The target was a ParE toxin from a Bacteroidota type II toxin-antitoxin system, parDE.

Target sequence: MEEESSYVVDITPEGETYYYDLLKYLYSTHSEESADRKSDEILDMALSLDKMPNRGSDEDKLAFLGVGHKYLLYEVTTRKTIKIIYFIDNSAKMVYVTDFFPTEMDDSRIEERNQ

Starting nanobody sequence: QVQLVESGGGLVQAGGSLRLSCAASGRRITINIMGWFRQAQGKEREFVATIKLIPGKTYYTNSVKGRFTISRDDATNTVYLQMNSLKPEDTAIYYCAAGRLKGNYSPDSPENYAYWGQGTQVTVSS

Structure prediction before any mutation:
């Protein structure tokens, strides 16, 4: 490893499902060009967690799991954001992305989706 | 990694039909296109058809438009190529391919496809 730590980012099967659901939403609510761009930016943001993954905010709704879930925010519009929810396995140098959660949904759904 | 397994090739008379299948296994979130290329004896591999998995937009090379239809089954991660009105010039090895189409890249460019099947032979007799 070089001076700067690097992680391997893995998107879980559940995370993949939620990403695809998010893409269906984007294509139904935006032009093809805009949806293409936003989907790429969201995925690139998730994959950027290979560096400095501790920069995310703690996801308080998942604290009861004891895993240490964090999130990054992606702004779809000024009023619509996506939580990219993940946790870090420092011993394995892995980041697991588990959700792409639209914050306009009821926050109780975070617990349901990330069990 | 993503693995691709083609099936459905074979021998058919001109004017006939075949349906190719490509089953994808593995979990690659960066895959947003799946499609087909073909290679005839002594020729370069050429684009046939691809589908953008979401929202399902399809792309075809001109020589197959109206005769070939690409479709997918979301539940099984399987893509199909229905080939109707087959001609001797459709004779080739057909390769399933999967990858990620980014920005203004062309869906007919093989460099956008990171994963490839072994190919299935299609032979159209006159």
């Amino acid at each position: 490893m070089e001076e700067e730590s690097s992680y391997v980012v893995d998107i879980t099967p559940e995370g993949e499902t939620y990403y695809y659901d998010l893409l269906k939403y984007l294509y139904s609510t935006h032009s093809e060009e805009s949806a293409d761009r936003k989907s790429d930016e969201i995925l690139d943001m998730a994959l950027s967690l290979d560096k400095m993954p501790n920069r995310g905010s703690d996801e308080d709704k998942l604290a009861f799991l004891g895993v240490g879930h964090k999130y990054l925010l992606y702004e779809v519009t000024t009023r619509k954001t996506i939580k990219i929810i993940y946790f870090i396995d420092n011993s394995a140098k892995m980041v697991y992305v588990t959700d792409f959660f639209p914050t306009e949904m009821d926050d109780s759904r975070i617990e349901e989706r990330n069990q | 990694q993503v693995q691709l397994v083609e099936s459905g090739g074979g021998l058919v008379q001109a004017g006939g039909s075949l349906r190719l299948s490509c089953a994808a296994s593995g979990r690659r979130i960066t895959i947003n296109i799946m499609g087909w290329f073909r290679q005839a004896q002594g020729k370069e591999r050429e684009f046939v058809a691809t589908i953008k998995l979401i929202p399902g937009k399809t792309y075809y090379t001109n020589s197959v438009k109206g005769r070939f239809t690409i479709s997918r089954d979301d539940a099984t991660n399987t893509v199909y190529l229905q080939m109707n009105s087959l001609k001797p010039e459709d004779t080739a090895i057909y390769y399933c391919a999967a990858g990620r189409l980014k920005g203004n890249y062309s869906p007919d460019s093989p460099e956008n496809y990171a994963y490839w099947g072994q190919g299935t032979q299609v032979t159209v007799s006159s």

All structures and outcomes here were computed, and none was checked by experiment.

The first round changed Ile29 to Val and Met34 to Phe in the nanobody's CDR1 (numbered sequentially along the chain), and the design ranked higher. Val29 kept isoleucine's contacts with target Ile11, Glu16 and Tyr19 and added Tyr20 and Leu43. Position 34 made no steady target contact either way, though an indirect contribution was possible. This design became the parent sequence, the base for further edits.

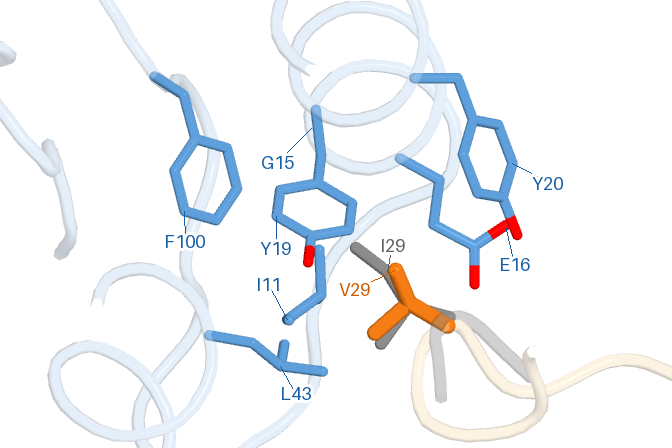
Ile29 to Val near target Ile11, Tyr19, Tyr20 and Leu43, with the old side chain gray, the new one orange and target residues blue. Here and below, any dashes link polar atoms that lie close in one sampled model; a bond that most other predictions lack is treated as absent in the text.

In round two, Arg100 to Ile and Gly103 to Pro in CDR3 were predicted to be very damaging. Arg100 had formed a salt bridge with target Asp44, hydrogen-bonded to the Asp40 backbone and rested against Leu43, all of which isoleucine lost. Proline, which has no amide hydrogen, replaced glycine's backbone hydrogen bond to target Asp40 with packing against Asp36.

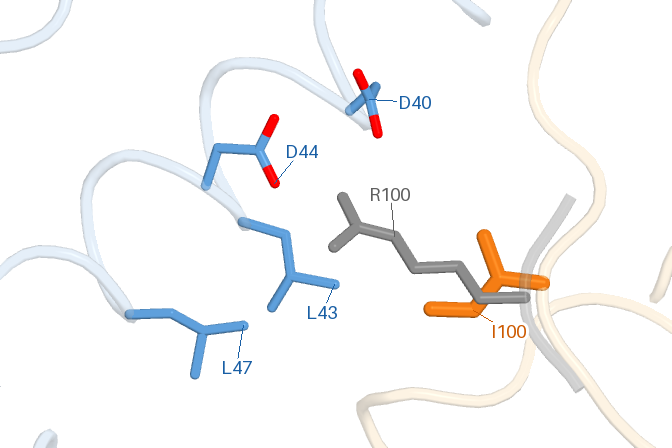
Arg100 to Ile beside target Asp40, Leu43 and Asp44.

Round three paired Lys52 to Ser in CDR2 with Lys102 to Arg, and it underperformed in silico. Arg102 preserved a salt bridge to target Asp44, but the short, neutral Ser52 lost the one to Asp36, which was the likelier cause.

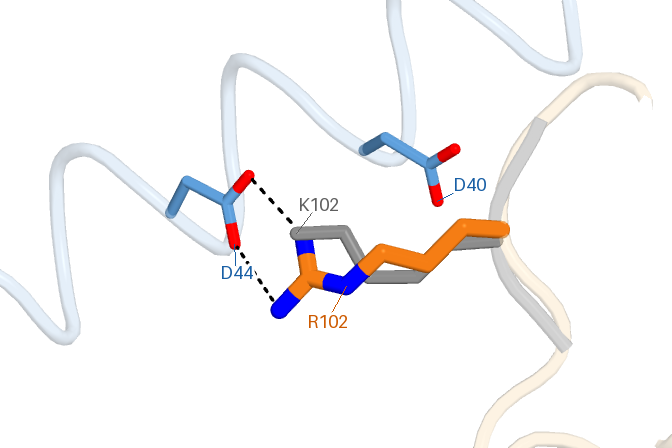
Lys102 to Arg beside target Asp40 and Asp44.

Val29 to Ile and Thr30 to Asp, in round four, were predicted to be advantageous and entered the parent sequence. Ile29 gave up target Glu16, Tyr19 and Tyr20 and lay against the hydrophobic Ile11, Leu43 and Leu47. Asp30 touched target Leu47 as threonine had, and binder Arg27 gained contact with Ile11. Since this reversed an earlier edit, the preference at position 29 probably depended on its neighbours.

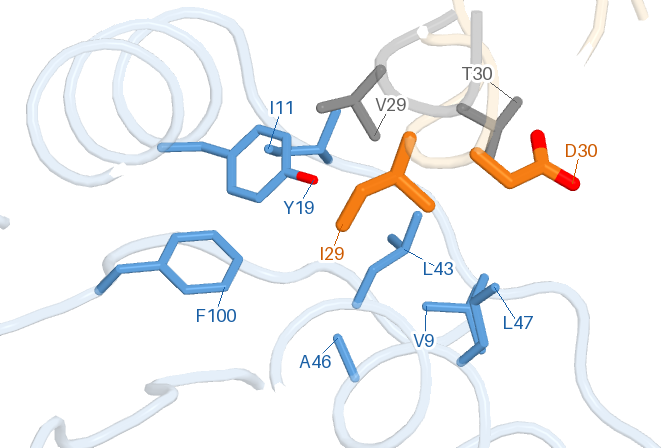
Val29 to Ile and Thr30 to Asp near target Ile11, Leu43 and Leu47.

Round five combined Ile29 to Phe, Pro55 to Thr and Lys57 to Pro, and ranked far lower. No reliable pose emerged, so the new contacts were unknown. In the parent sequence, Pro55 had leaned on target Tyr27 and Lys57 had paired with Glu32, so the edits put both at risk along with Ile29's packing.

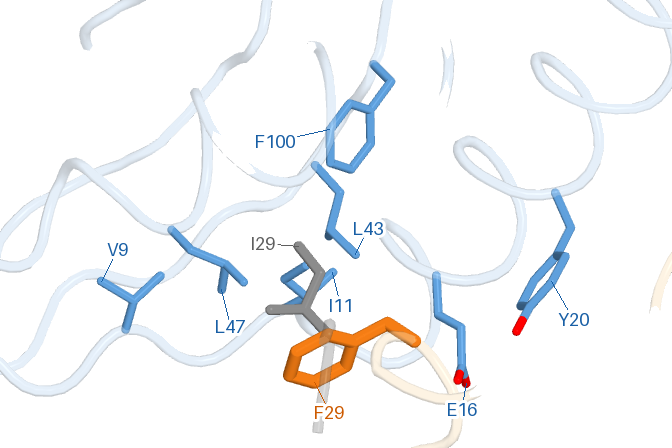
Ile29 to Phe near target Ile11, Leu43 and Leu47.

Arg27 to Ile and Arg100 to Lys were predicted to be very harmful in round six. Ile27 lost arginine's packing against target Ile11 and its salt bridge to Glu16. Lys100 only grazed target Asp40 and Leu43, whereas arginine had bridged both Asp40 and Asp44. Charge alone was perhaps a poor substitute for arginine's broad, hydrogen-bonding guanidinium group.

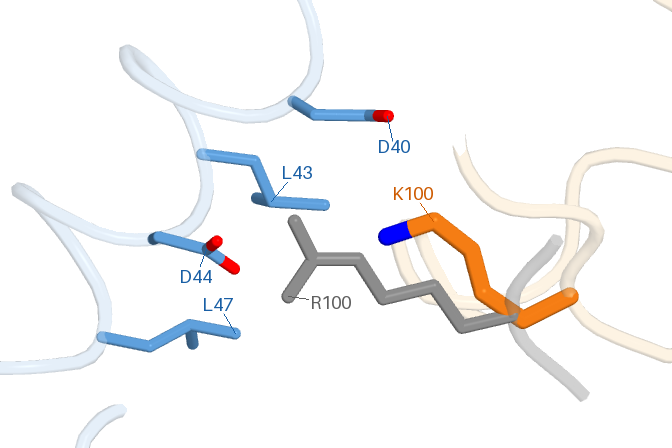
Arg100 to Lys beside target Asp40, Leu43 and Asp44.

With Asp30 to Ala and Gly103 to Ser, round seven ranked lower. Ser103 kept the backbone hydrogen bond to target Asp40 and added another bond to it. However, Ala30 lost contact with target Leu47, and binder Ile29 with Leu43, which may have outweighed that gain.

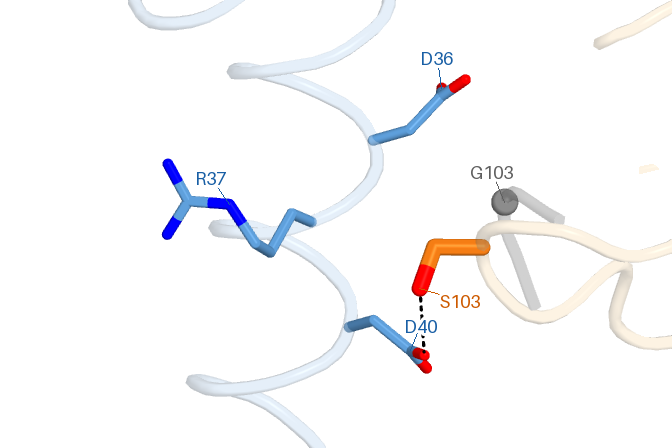
Gly103 to Ser near target Asp36, Arg37 and Asp40.

Round eight introduced Asp30 to Trp, Lys52 to Gln and Leu101 to Tyr, and underperformed severely in silico. The nanobody could not be placed with confidence. Removing the charge that had paired with target Asp36, or crowding Leu47 with a bulky ring, were possible causes that could not be separated from the edit at 101.

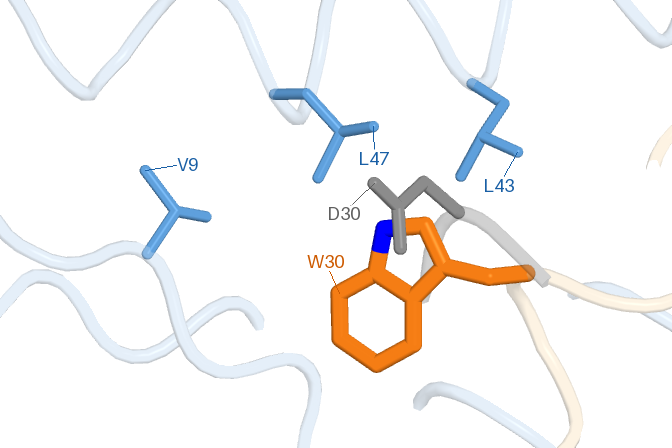
Asp30 to Trp near target Val9, Leu43 and Leu47.

In round nine, Asp30 to Met and Lys102 to Tyr were predicted to be highly damaging. The pose shifted, and Met30 met target Ile11 and Leu43 in place of Leu47, while binder Arg27 and Ile29 lost their respective contacts with those two residues. Tyr102 also gave up the salt bridge to target Asp44. Methionine may simply have displaced existing packing.

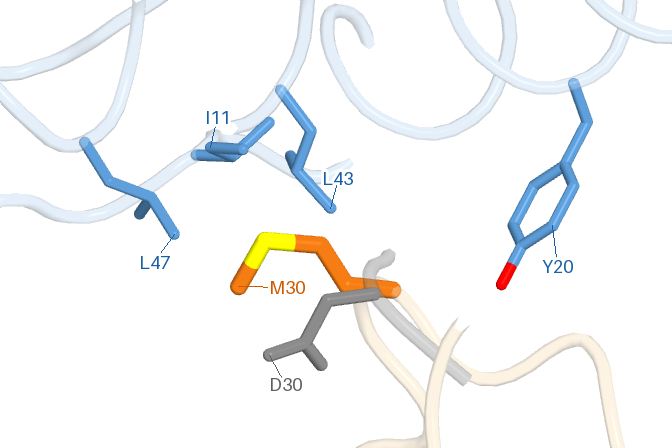
Asp30 to Met near target Ile11, Leu43 and Leu47, with the old binder laid onto the new pose.

Lys102 to His and Gly103 to Lys ranked far lower in round ten. His102 lost the salt bridge to target Asp44, and Lys103 kept the backbone bond to Asp40 without forming a replacement bridge. New links from binder Lys52 and Tyr59 to target Glu32 apparently did not compensate.

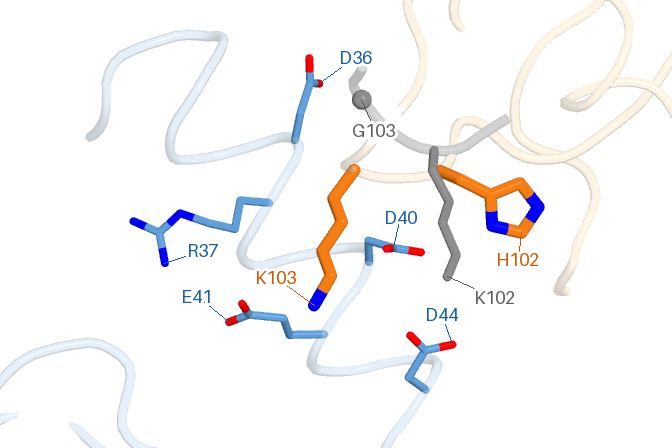
Gly103 to Lys and Lys102 to His near target Asp36, Asp40 and Asp44.

Round eleven changed Leu53 to Glu and Pro55 to Asp, a pair predicted to be very harmful. Leu53 had brushed target Tyr20 and Pro55 had rested on Tyr27, but the variant had no trustworthy pose to compare. Acidic side chains plausibly suited neither those aromatic rings nor the nearby target Glu32.

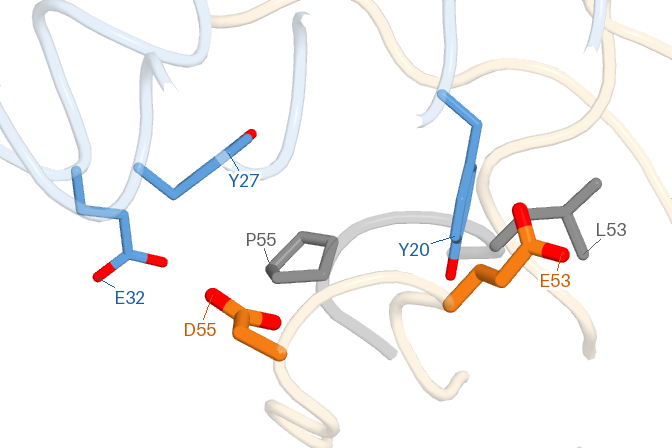
Pro55 to Asp and Leu53 to Glu near target Tyr20, Tyr27 and Glu32.

Ile29 to Leu, Ile54 to Val and Lys57 to Gly greatly underperformed in silico in round twelve. The pose was again uncertain. Ile54 had spanned target Tyr20, Leu23, Lys24 and Tyr27, so shortening it while reshaping position 29 and removing Lys57's bridge to Glu32 may have loosened several anchors at once.

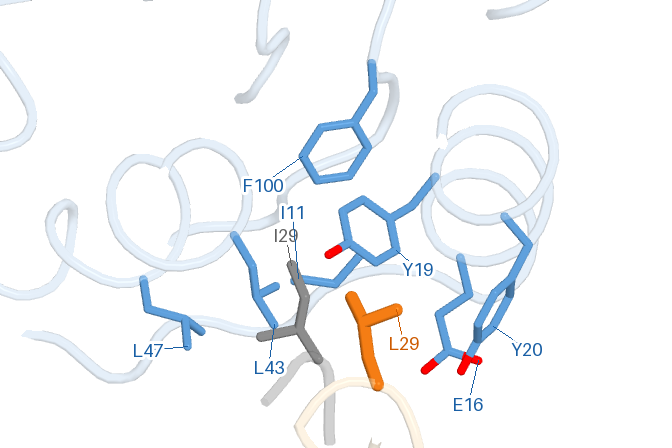
Ile29 to Leu near target Ile11, Leu43 and Leu47.

Round thirteen brought Ile29 to Val, Asn32 to Leu and Gly103 to Arg, and outperformed the parent sequence in silico. In a shifted pose, Val29 exchanged target Leu47 for Tyr19, and Leu32 packed against Tyr20, whereas asparagine had made no steady contact. Arg103 retained the backbone bond to target Asp40, lay against Arg37 and formed salt bridges with Asp40 and Asp44. Both the added packing and the charge pairing could have helped, and all three edits were carried forward.

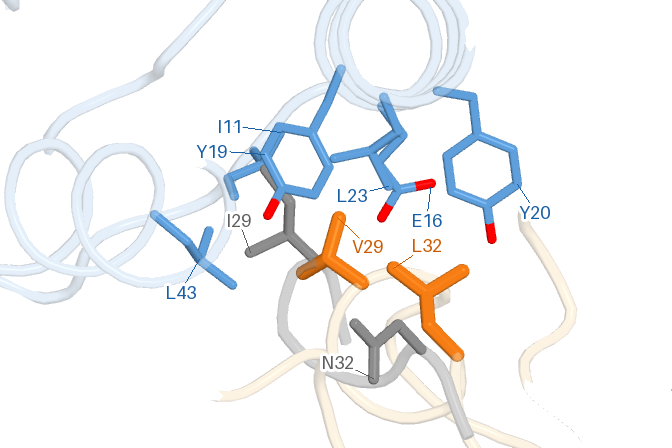
Ile29 to Val and Asn32 to Leu near target Ile11, Tyr19, Tyr20 and Leu43, with the old binder laid onto the new pose.

Against this new parent sequence, Leu32 to Ile and Leu101 to Phe ranked far lower in round fourteen. Position 32 moved from target Tyr20 to Leu23. Leu101 had nestled against target Leu23, Tyr27 and Ser39, but phenylalanine met Asp36 instead. Both replacements were hydrophobic, which suggested that shape mattered.

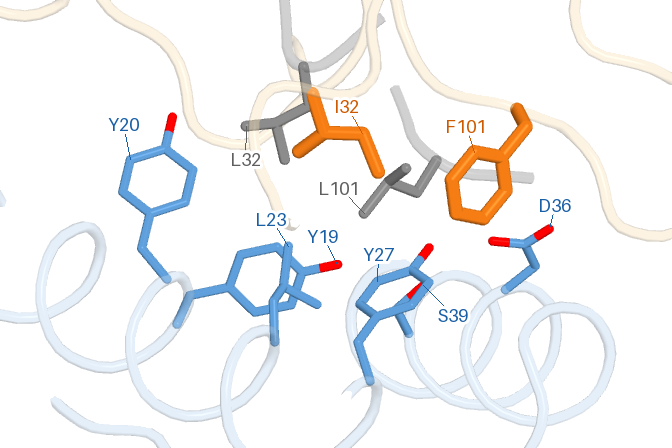
Leu101 to Phe and Leu32 to Ile near target Tyr20, Leu23, Tyr27 and Asp36.

In round fifteen, Ile54 to Met, Arg100 to Lys and Arg103 to Asp were predicted to be severely damaging. The pose moved, and Met54 traded target Lys24 for Tyr27. Lys100 kept a bridge to target Asp40 but lost Asp44, while Asp103 lost both. Placing a negative charge near these carboxylates probably contributed.

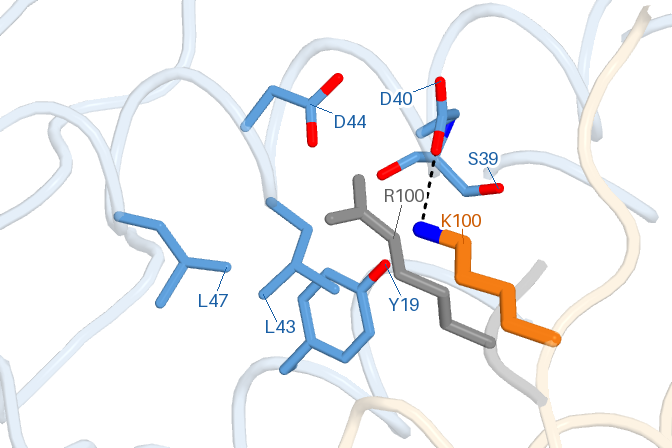
Arg100 to Lys near target Asp40, Leu43 and Asp44.

Lys102 to Arg and Ser106 to Asn were predicted to be tolerated in round sixteen, ranking about level with the parent sequence. Arg102 gained a salt bridge to target Asp40, and position 106 still made no steady contact. Binder Arg100 and Arg103 already engaged that aspartate, so another partner may have added little. Neither edit was kept.

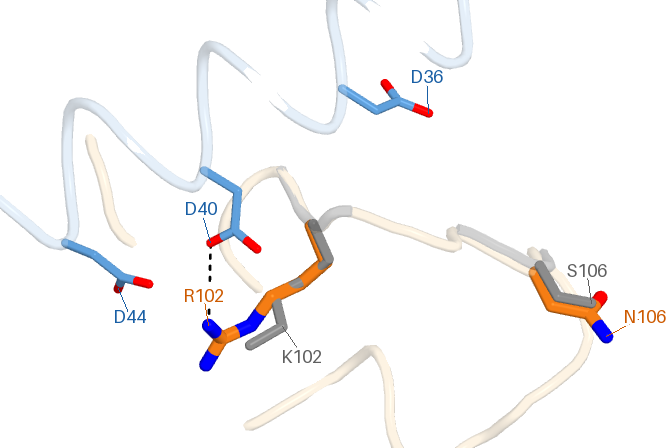
Lys102 to Arg and Ser106 to Asn with target Asp36, Asp40 and Asp44.

Round seventeen tried Arg28 to Ile, Leu101 to Tyr and Arg103 to Tyr, and the design ranked far lower. Ile28 still touched target Glu16 and Tyr20 but lost the salt bridge and backbone hydrogen bond to them. Tyr101, like phenylalanine before it, left leucine's site for target Asp36, and Tyr103 lost the bridges to Asp40 and Asp44. Binder Lys102 took up those bridges, seemingly without making up the loss.

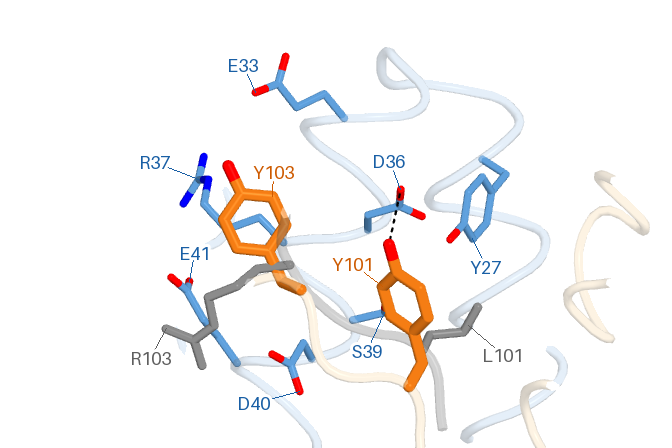
Arg103 to Tyr and Leu101 to Tyr near target Tyr27, Asp36, Arg37 and Asp40.

The best design came from round thirteen and carried Ile29 to Val, Thr30 to Asp, Asn32 to Leu, Met34 to Phe and Gly103 to Arg. It ranked far higher than the start, although its predicted interface was only moderately confident.

Final sequence: QVQLVESGGGLVQAGGSLRLSCAASGRRVDILIFGWFRQAQGKEREFVATIKLIPGKTYYTNSVKGRFTISRDDATNTVYLQMNSLKPEDTAIYYCAAGRLKRNYSPDSPENYAYWGQGTQVTVSS

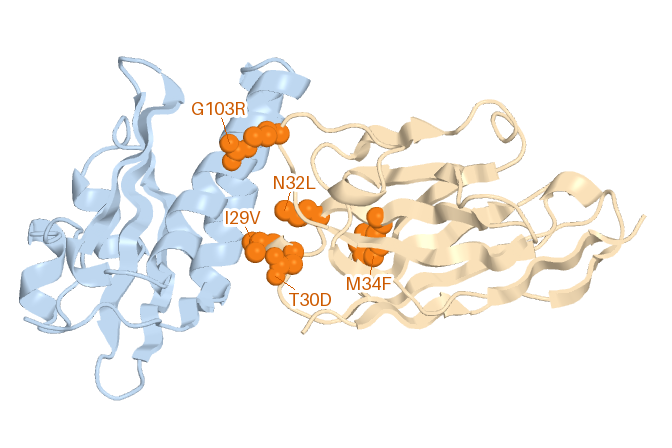
The final complex, with the target pale blue, the binder pale orange and side chains that differ from the start as orange spheres.

Overall, the predictions favored positive side chains along the target's acidic helix: binder Arg100 and Arg103 against Asp40 and Asp44, Lys52 against Glu32 and Asp36, and Lys57 against Glu32. Binder Arg28 made a similar pairing with target Glu16. Alongside these, they favored moderately sized nonpolar residues, with binder Val29 on target Ile11, Tyr19 and Leu43, and binder Leu32, Ile54, Pro55 and Leu101 across the target's Tyr20, Leu23 and Tyr27 surface.

Designs ranked lower when they replaced Arg100, even with lysine, removed the charge at 52 or 57, added acids at 53, 55 or 103, or put aromatic rings at 29, 30 or 101. Because every round combined edits, these were trends across designs, and no single edit's effect was isolated.